# A minibinder for PTS sugar transporter subunit IIA

The target was PTS sugar transporter subunit IIA from *Thermoanaerobaculum*.

Target sequence: MRLDHLLLPEHVLLDIPARTREEVLYFVAQALERSGLVNSAEDLVDHLLEREKLGATVVGHEAAIPHCKLPSLKQVVVAFARTQEPVPFGPEPKDRARFFFFVLSPPDEPAAHLQVLAEIARLLRDRDVEAGLAKVKTPQELLVLLAKRDNA

Starting minibinder: NNDDDDDEERERRRRYLEFLIHSRRMLAEELEEAEKDPQLRPYKPEIKELIKAIDALIKELRKDPDLDVPEKLDEIKEAIAELFIEIARDAAQ

Modelled complex:
Amino acid sequence: MRLDHLLLPEHVLLDIPARTREEVLYFVAQALERSGLVNSAEDLVDHLLEREKLGATVVGHEAAIPHCKLPSLKQVVVAFARTQEPVPFGPEPKDRARFFFFVLSPPDEPAAHLQVLAEIARLLRDRDVEAGLAKVKTPQELLVLLAKRDNA
Amino acid sequence: NNDDDDDEERERRRRYLEFLIHSRRMLAEELEEAEKDPQLRPYKPEIKELIKAIDALIKELRKDPDLDVPEKLDEIKEAIAELFIEIARDAAQ
Repeated sequence: MRLDHLLLPEHVLLDIPARTREEVLYFVAQALERSGLVNSAEDLVDHLLEREKLGATVVGHEAAIPHCKLPSLKQVVVAFARTQEPVPFGPEPKDRARFFFFVLSPPDEPAAHLQVLAEIARLLRDRDVEAGLAKVKTPQELLVLLAKRDNA
Repeated sequence: NNDDDDDEERERRRRYLEFLIHSRRMLAEELEEAEKDPQLRPYKPEIKELIKAIDALIKELRKDPDLDVPEKLDEIKEAIAELFIEIARDAAQ
């Protein structure tokens, strides 16, 4: 329900210089490790890559929703990244993403996990939100953008 | 107090029902939107099947308060997660 409450400003990474899928994952995983939410950035990247093998999380309009279960978590964790350039993020050459919503969940919190995924999917259907993802200049502007749409 | 077993069973049943009821509401809202949005309309049969599966499991849980079906809950969770991912993918179309 409150995506802007789950997403901390330090977990909003804007214009990161990642050029590969793995680099995107590592930039975000390192930020979460620095915050103490994740014990090992490498372990998180491994979980995300294993989930990606089950089916690509790229969803079009240069967006992707990388997600996984992470046993060490006590609650759902959300992060956002925007890359400087679109990055390959799926099996097809056209599967490129620039906007990444990360959803990490304890294995025993399925309702919260689904609620966050549903909110992200709903936000990505809104054309004003989609356009705003490219334009926000600060983490706070992103949170304001997301807060307006959480009520819809 | 020796109500620990009752507390654990009550809490498990509460968690299962809360998840199922919440998920059913999310799916019902998507079904309503699918009446209005041609891009969602192809998903109506899948949404209805998930609601049907949820209703069936709610019925089972009400008949057997001690029922412990974590695999069925995981299957429903995964199916709903994949539904929302597919909807987001098609909206990008």

All structures and effects on binding were computed predictions, and none was measured.

## The binder's first and third helices

Trial 1, F19W/A92Q, came out behind the starting design in the prediction. It enlarged an aromatic side chain in the binder's first helix and added an amide near the end of the third. Neither sequence was placed reliably on the target, so contacts could not explain the difference.

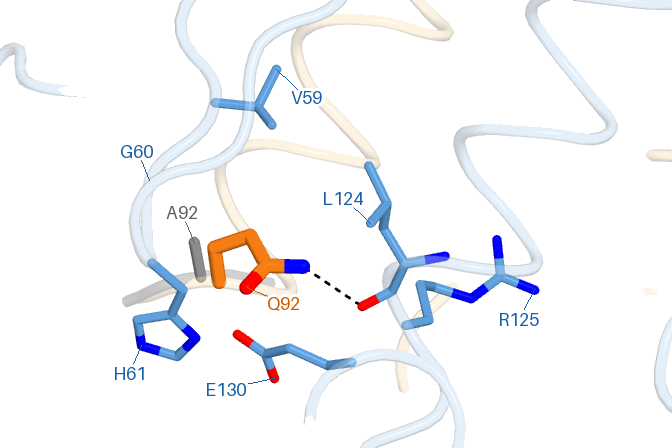
A92Q near target Val59, Gly60 and His61, with the old side chain gray, the new one orange and target residues blue. Throughout, dashed lines are the polar contacts of just the one model drawn; a bond that most other predictions lack is treated as absent in the text.

In trial 2, E30K/A92I, computed binding went down. The replacements reversed a charge in the first helix and put a branched hydrocarbon at position 92, and the binding mode remained uncertain.

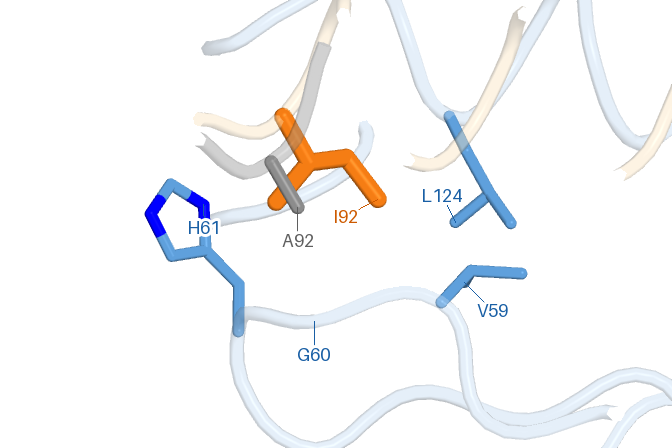
A92I with target Val59, Gly60, His61 and Leu124.

Trial 3, F19I/E30D, was disfavored by the calculation. Removing a ring and shortening an acid in the first helix again gave no trustworthy complex, and the starting design remained the parent sequence.

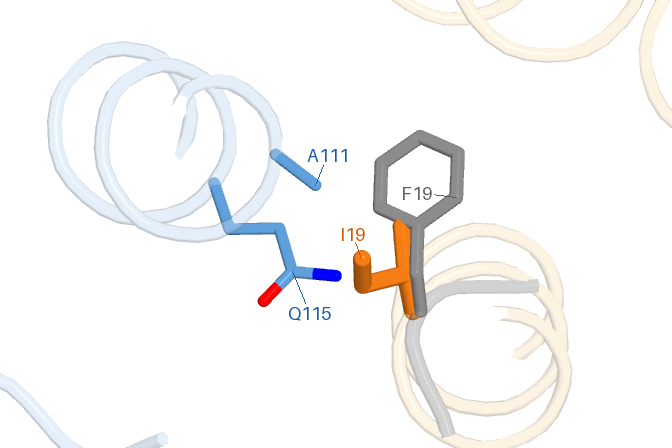
F19I near target Ala111 and Gln115, with the old binder superimposed on the new pose.

## Around target Arg51 and His67

Trial 4 introduced A81E/I85V in the third helix, and predicted binding was stronger. A defined interface emerged, in which binder Glu81 formed a salt bridge with target Arg51, hydrogen-bonded to His67 and His113, and lay against His67 and Leu117. Binder Val85 only grazed target Val59 and His67. A carboxylate suits a cluster of arginine and histidines as a methyl group cannot, making Glu81 the likelier contributor, although the replacements were not separated. Both entered the parent sequence.

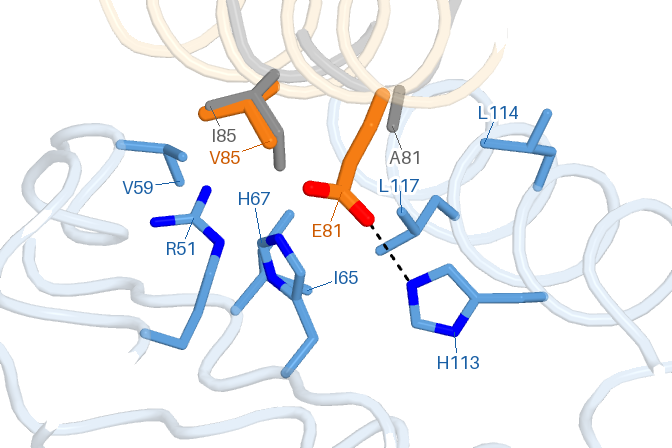
A81E/I85V with target Arg51, Val59, His67, His113 and Leu117.

With E33Y/R89M, in trial 5, computed binding fell sharply. Binder Glu33, in the first helix, had no lasting target contact, but Arg89, in the third, had hydrogen-bonded to the backbone of target Ala56 and Val58 while resting on Val59. Methionine's side chain cannot donate such bonds, which may explain why the complex became uncertain, though Tyr33 could have contributed.

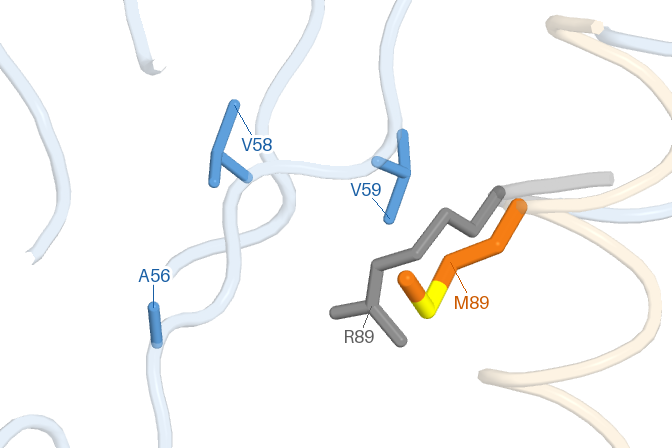
R89M with target Ala56, Val58 and Val59.

Trial 6, E29R/V85L, came out ahead in the prediction and was carried forward. Where valine had scarcely reached the target, binder Leu85 settled against target Ile65 and His67, suggesting that its extra length filled a gap. In the first helix, Glu29 had lacked a stable partner, and Arg29 merely brushed target Gln115. Their separate contributions were unresolved.

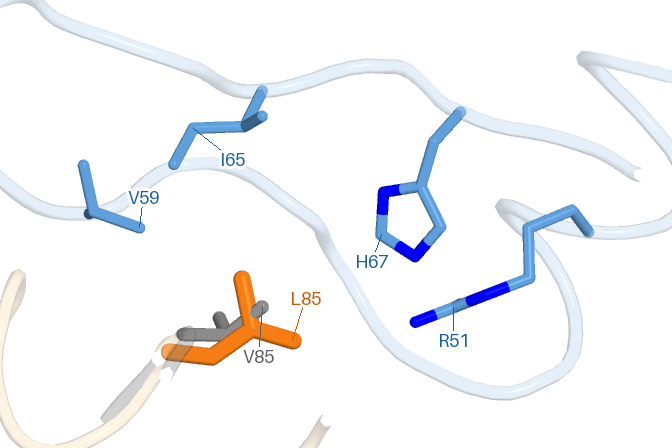
V85L with target Arg51, Val59, Ile65 and His67.

Trial 7, E81W/A91D, was strongly disfavored by the calculation, and the binder no longer had a dependable placement. Tryptophan removed the carboxylate that had engaged target Arg51, His67 and His113, and added considerable bulk. Farther along the third helix, aspartate replaced an alanine that had rested against target Arg125. Either change could have mattered.

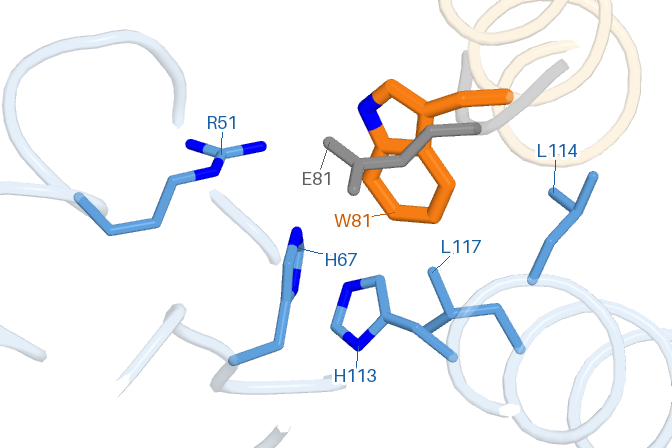
E81W with target Arg51, His67, His113 and Leu117.

Trial 8 tested E81K alone, and predicted binding was weaker. Binder Lys81 still touched target Leu117, but it lost the histidine hydrogen bonds and put a positive charge beside Arg51. Binder Lys77 also lost contact with target Leu114. This single replacement showed that position 81 mattered to the prediction, most plausibly through charge pairing and hydrogen bonding.

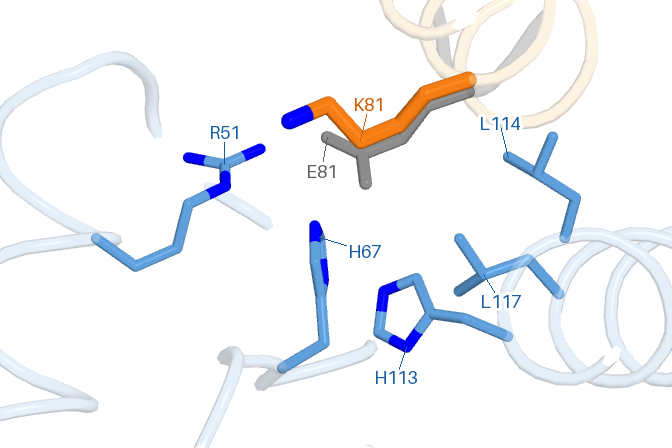
E81K with target Arg51, His67, His113 and Leu117.

## The target's Gly60 loop and Leu114 helix

The calculation favored H22S/A92S in trial 9, and both serines joined the parent sequence. In the first helix, binder His22 had leaned on target Ala111, whereas Ser22 hydrogen-bonded to Gln115. Binder Ser92 kept alanine's contacts with target Gly60 and His61, including a bond from its own backbone to His61. The new polar contact offered a possible explanation, but neither serine was tested alone.

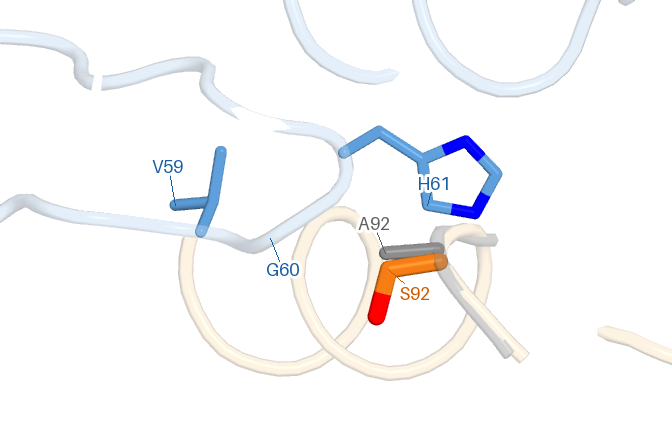
A92S with target Val59, Gly60 and His61.

In trial 10, K77G, computed binding went up. In the third helix, binder Lys77 had contacted target Lys69, Pro110 and Leu114, bringing two positive charges together. Glycine only skimmed Leu114. Elsewhere, binder Ile87 gained contact with target Arg125, and binder Glu81 lost its bond to target His113. Relief of the lysine repulsion may have outweighed the lost packing and glycine's usual cost in a helix. Gly77 was retained.

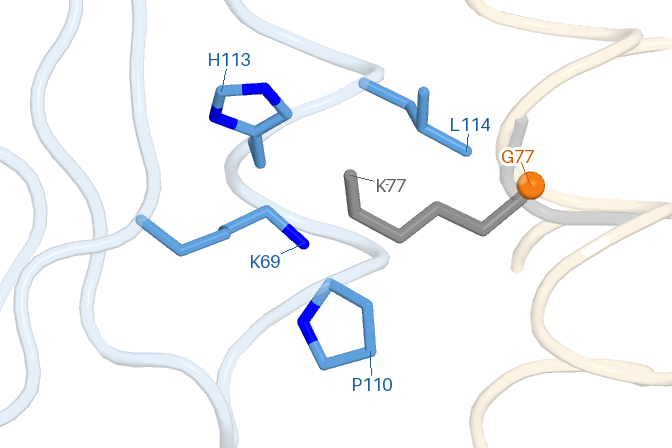
K77G with target Lys69, Pro110, His113 and Leu114.

Trial 11, R29E/I80M, left predicted binding about the same and was not kept. Binder Arg29 by then formed a salt bridge with target Glu119, while lying near the like-charged Arg122; Glu29 had no persistent contact. Binder Ser22 also lost its bond to target Gln115. In the third helix, Met80 lay on target Leu114 as isoleucine had, and binder Phe84 joined it there. Polar losses and packing gains may have cancelled.

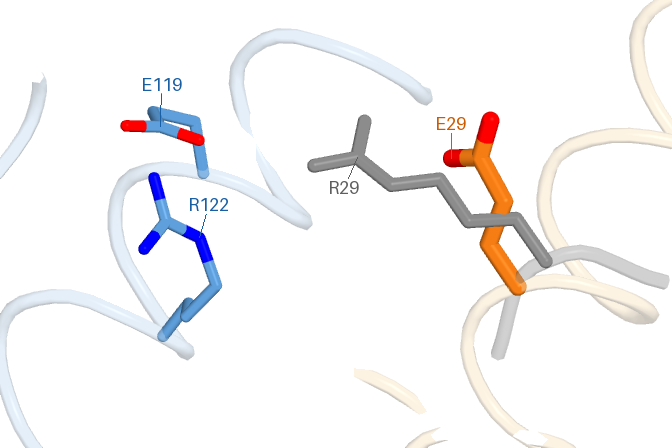
R29E with target Glu119 and Arg122.

Trial 12, L67A/S92A, came out roughly level in the prediction, leaving the parent sequence in place. Binder position 67, in a loop, did not engage the target with either side chain. Binder Ser92 had by then acquired a hydrogen bond to the backbone of target Val59. Alanine gave this up but preserved the Gly60 and His61 contacts, suggesting that the hydroxyl added little.

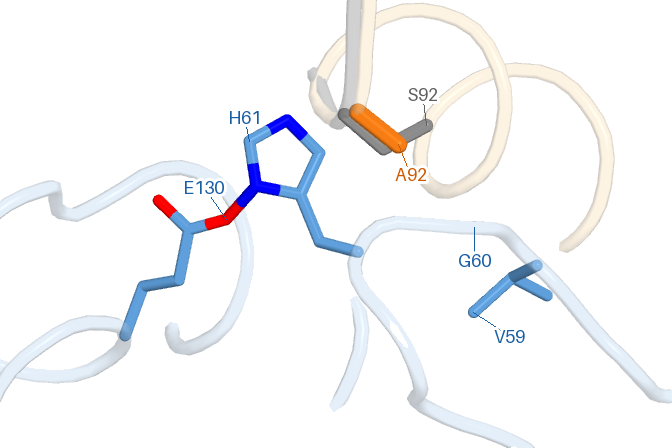
S92A with target Val59, Gly60, His61 and Glu130.

K36A, in trial 13, made no appreciable difference to computed binding and was not adopted. Neither residue at this first-helix position held a target contact. A salt bridge appeared between binder Glu33 and target Arg125 without evident benefit, perhaps because such pairs must compete with water.

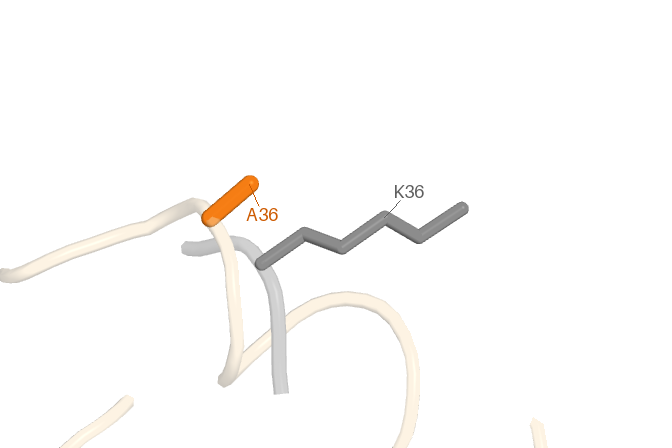
K36A, with no target residue near enough to be drawn.

For trial 14, L85M/S92R, predicted binding was essentially unchanged, and the parent sequence stood. Binder Leu85 at this stage touched only target His67, while Met85 also reached Thr57 and Ile65. Binder Arg92 kept the contacts with target Gly60 and His61, and traded the Val59 bond for one to the Leu124 backbone and a salt bridge with Glu130. The cost of ordering two flexible side chains may have offset the added contacts.

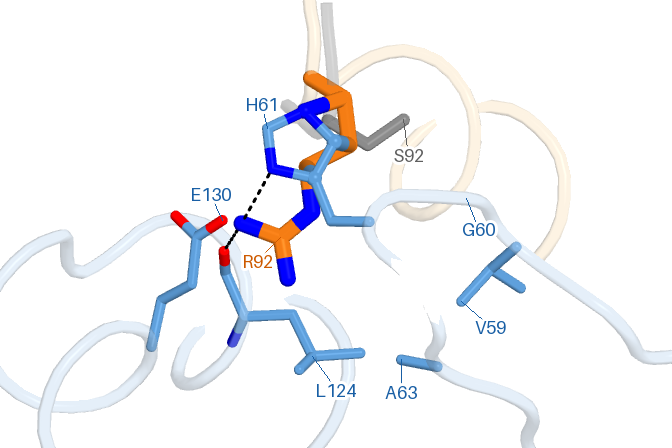
S92R with target Gly60, His61, Leu124 and Glu130.

## Between target His67 and Leu114

Trial 15, Q39W/E81H, came out far behind in the prediction. At binder loop position 39, both residues made only glancing contact with target Arg125. Binder His81 kept a hydrogen bond to target His67 and lay against His67, Leu114 and Leu117, but the Arg51 salt bridge was gone. Binder Phe84 gained contact with target Leu117, while binder Ile87 parted from target Arg125. Hydrogen bonding and packing apparently could not substitute for the negative charge, although Trp39 was not ruled out as a cause.

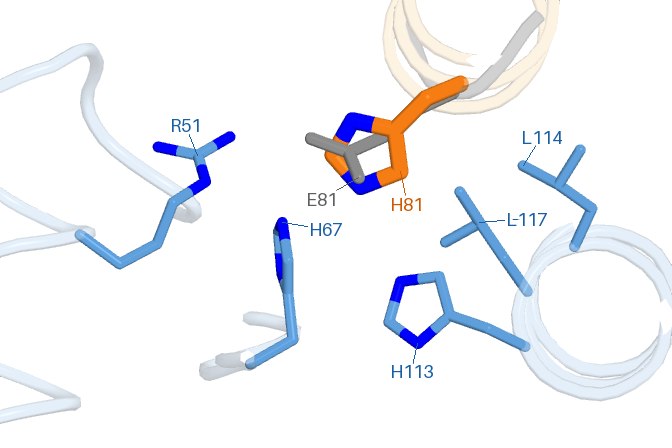
E81H with target Arg51, His67, Leu114 and Leu117.

With E81Y/S92V, in trial 16, predicted binding was much weaker. Binder Tyr81 stayed against target His67 and Leu117 and hydrogen-bonded to the Ile65 backbone, but lost glutamate's polar links to Arg51 and His67. Binder Val92 still touched target Gly60 and His61, without serine's hydrogen bonds. Binder Leu85 shifted from target His67 to Val59, which binder Ala88 no longer contacted. The result fitted a need for the carboxylate, with valine a possible additional burden.

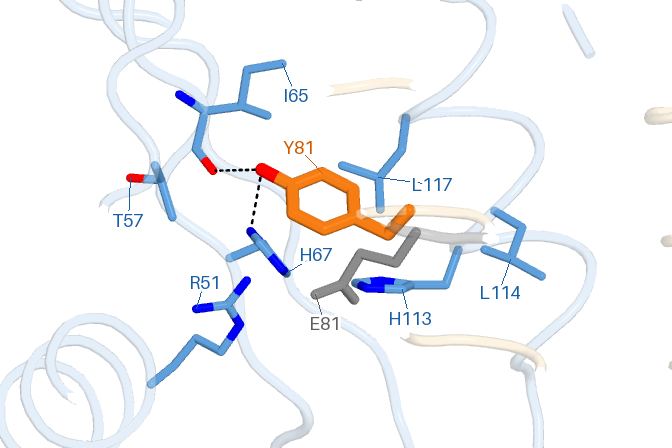
E81Y with target Arg51, Ile65, His67 and Leu117.

Trial 17, Y43D/I80M, was favored by the calculation, and both replacements were kept. Position 43, in the binder's second helix, had no stable target contact before or after. Binder Met80 took over isoleucine's contact with target Leu114, and binder Phe84 again closed onto that leucine, while binder Met26 gained contact with target Ala111. Target Arg125 lost its contact with binder Leu40 and came near the like-charged binder Arg41. A fuller hydrophobic cluster was a plausible explanation, consistent with trial 11, but an indirect effect of Asp43 could not be excluded.

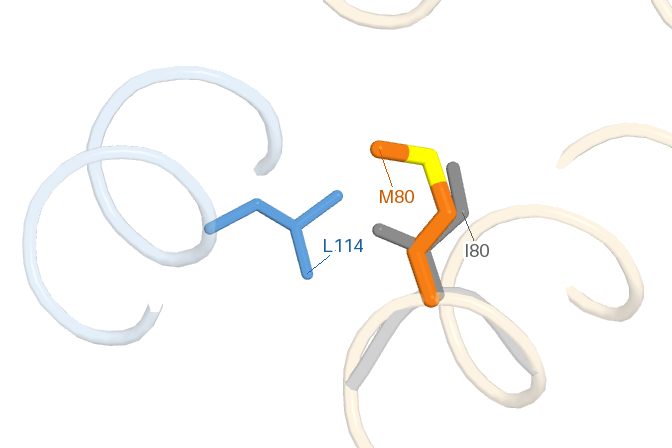
I80M with target Leu114.

## The interface as a whole

The best design came from trial 17 and finished far ahead of the start in the prediction, with a confidently modelled interface. It carried H22S/E29R/Y43D/K77G/I80M/A81E/I85L/A92S.

Final sequence: NNDDDDDEERERRRRYLEFLISSRRMLARELEEAEKDPQLRPDKPEIKELIKAIDALIKELRKDPDLDVPEKLDEIGEAMEELFLEIARDASQ

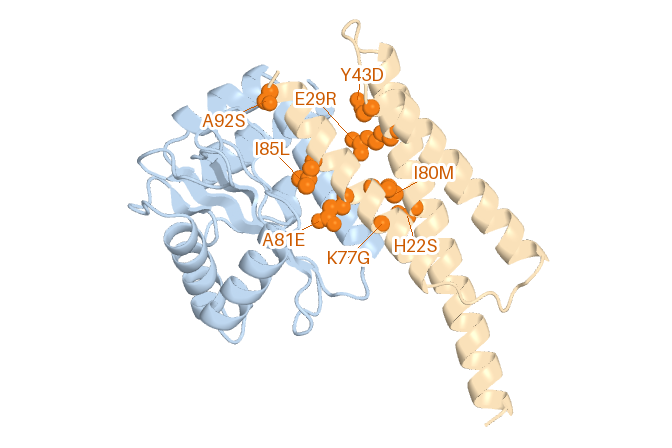
The final complex, with the target pale blue, the binder pale orange and side chains that differ from the start as orange spheres.

The predictions most clearly favored glutamate at binder position 81, paired with target Arg51 and His67. Nonpolar binder residues carried much of the remaining interface: Phe19, Met26, Met80 and Phe84 around target Leu114, Leu85 against target Ile65 and His67, and Ile87 and Ala88 against target Ala121. Binder Arg89 and Ser92 hydrogen-bonded to the target loop around Val59, although position 92 also appeared to tolerate alanine or arginine. From the first helix, Ser22 and Arg29 supplied polar partners for target Gln115 and Glu119. Apart from position 81, these preferences rested on paired replacements or modelled contacts alone.

The calculation disfavored lysine at binder position 77, beside target Lys69, and the design that gave up Arg89. Above all, it disfavored every design that exchanged Glu81 for a positive or aromatic side chain, even when that side chain still fitted against the target.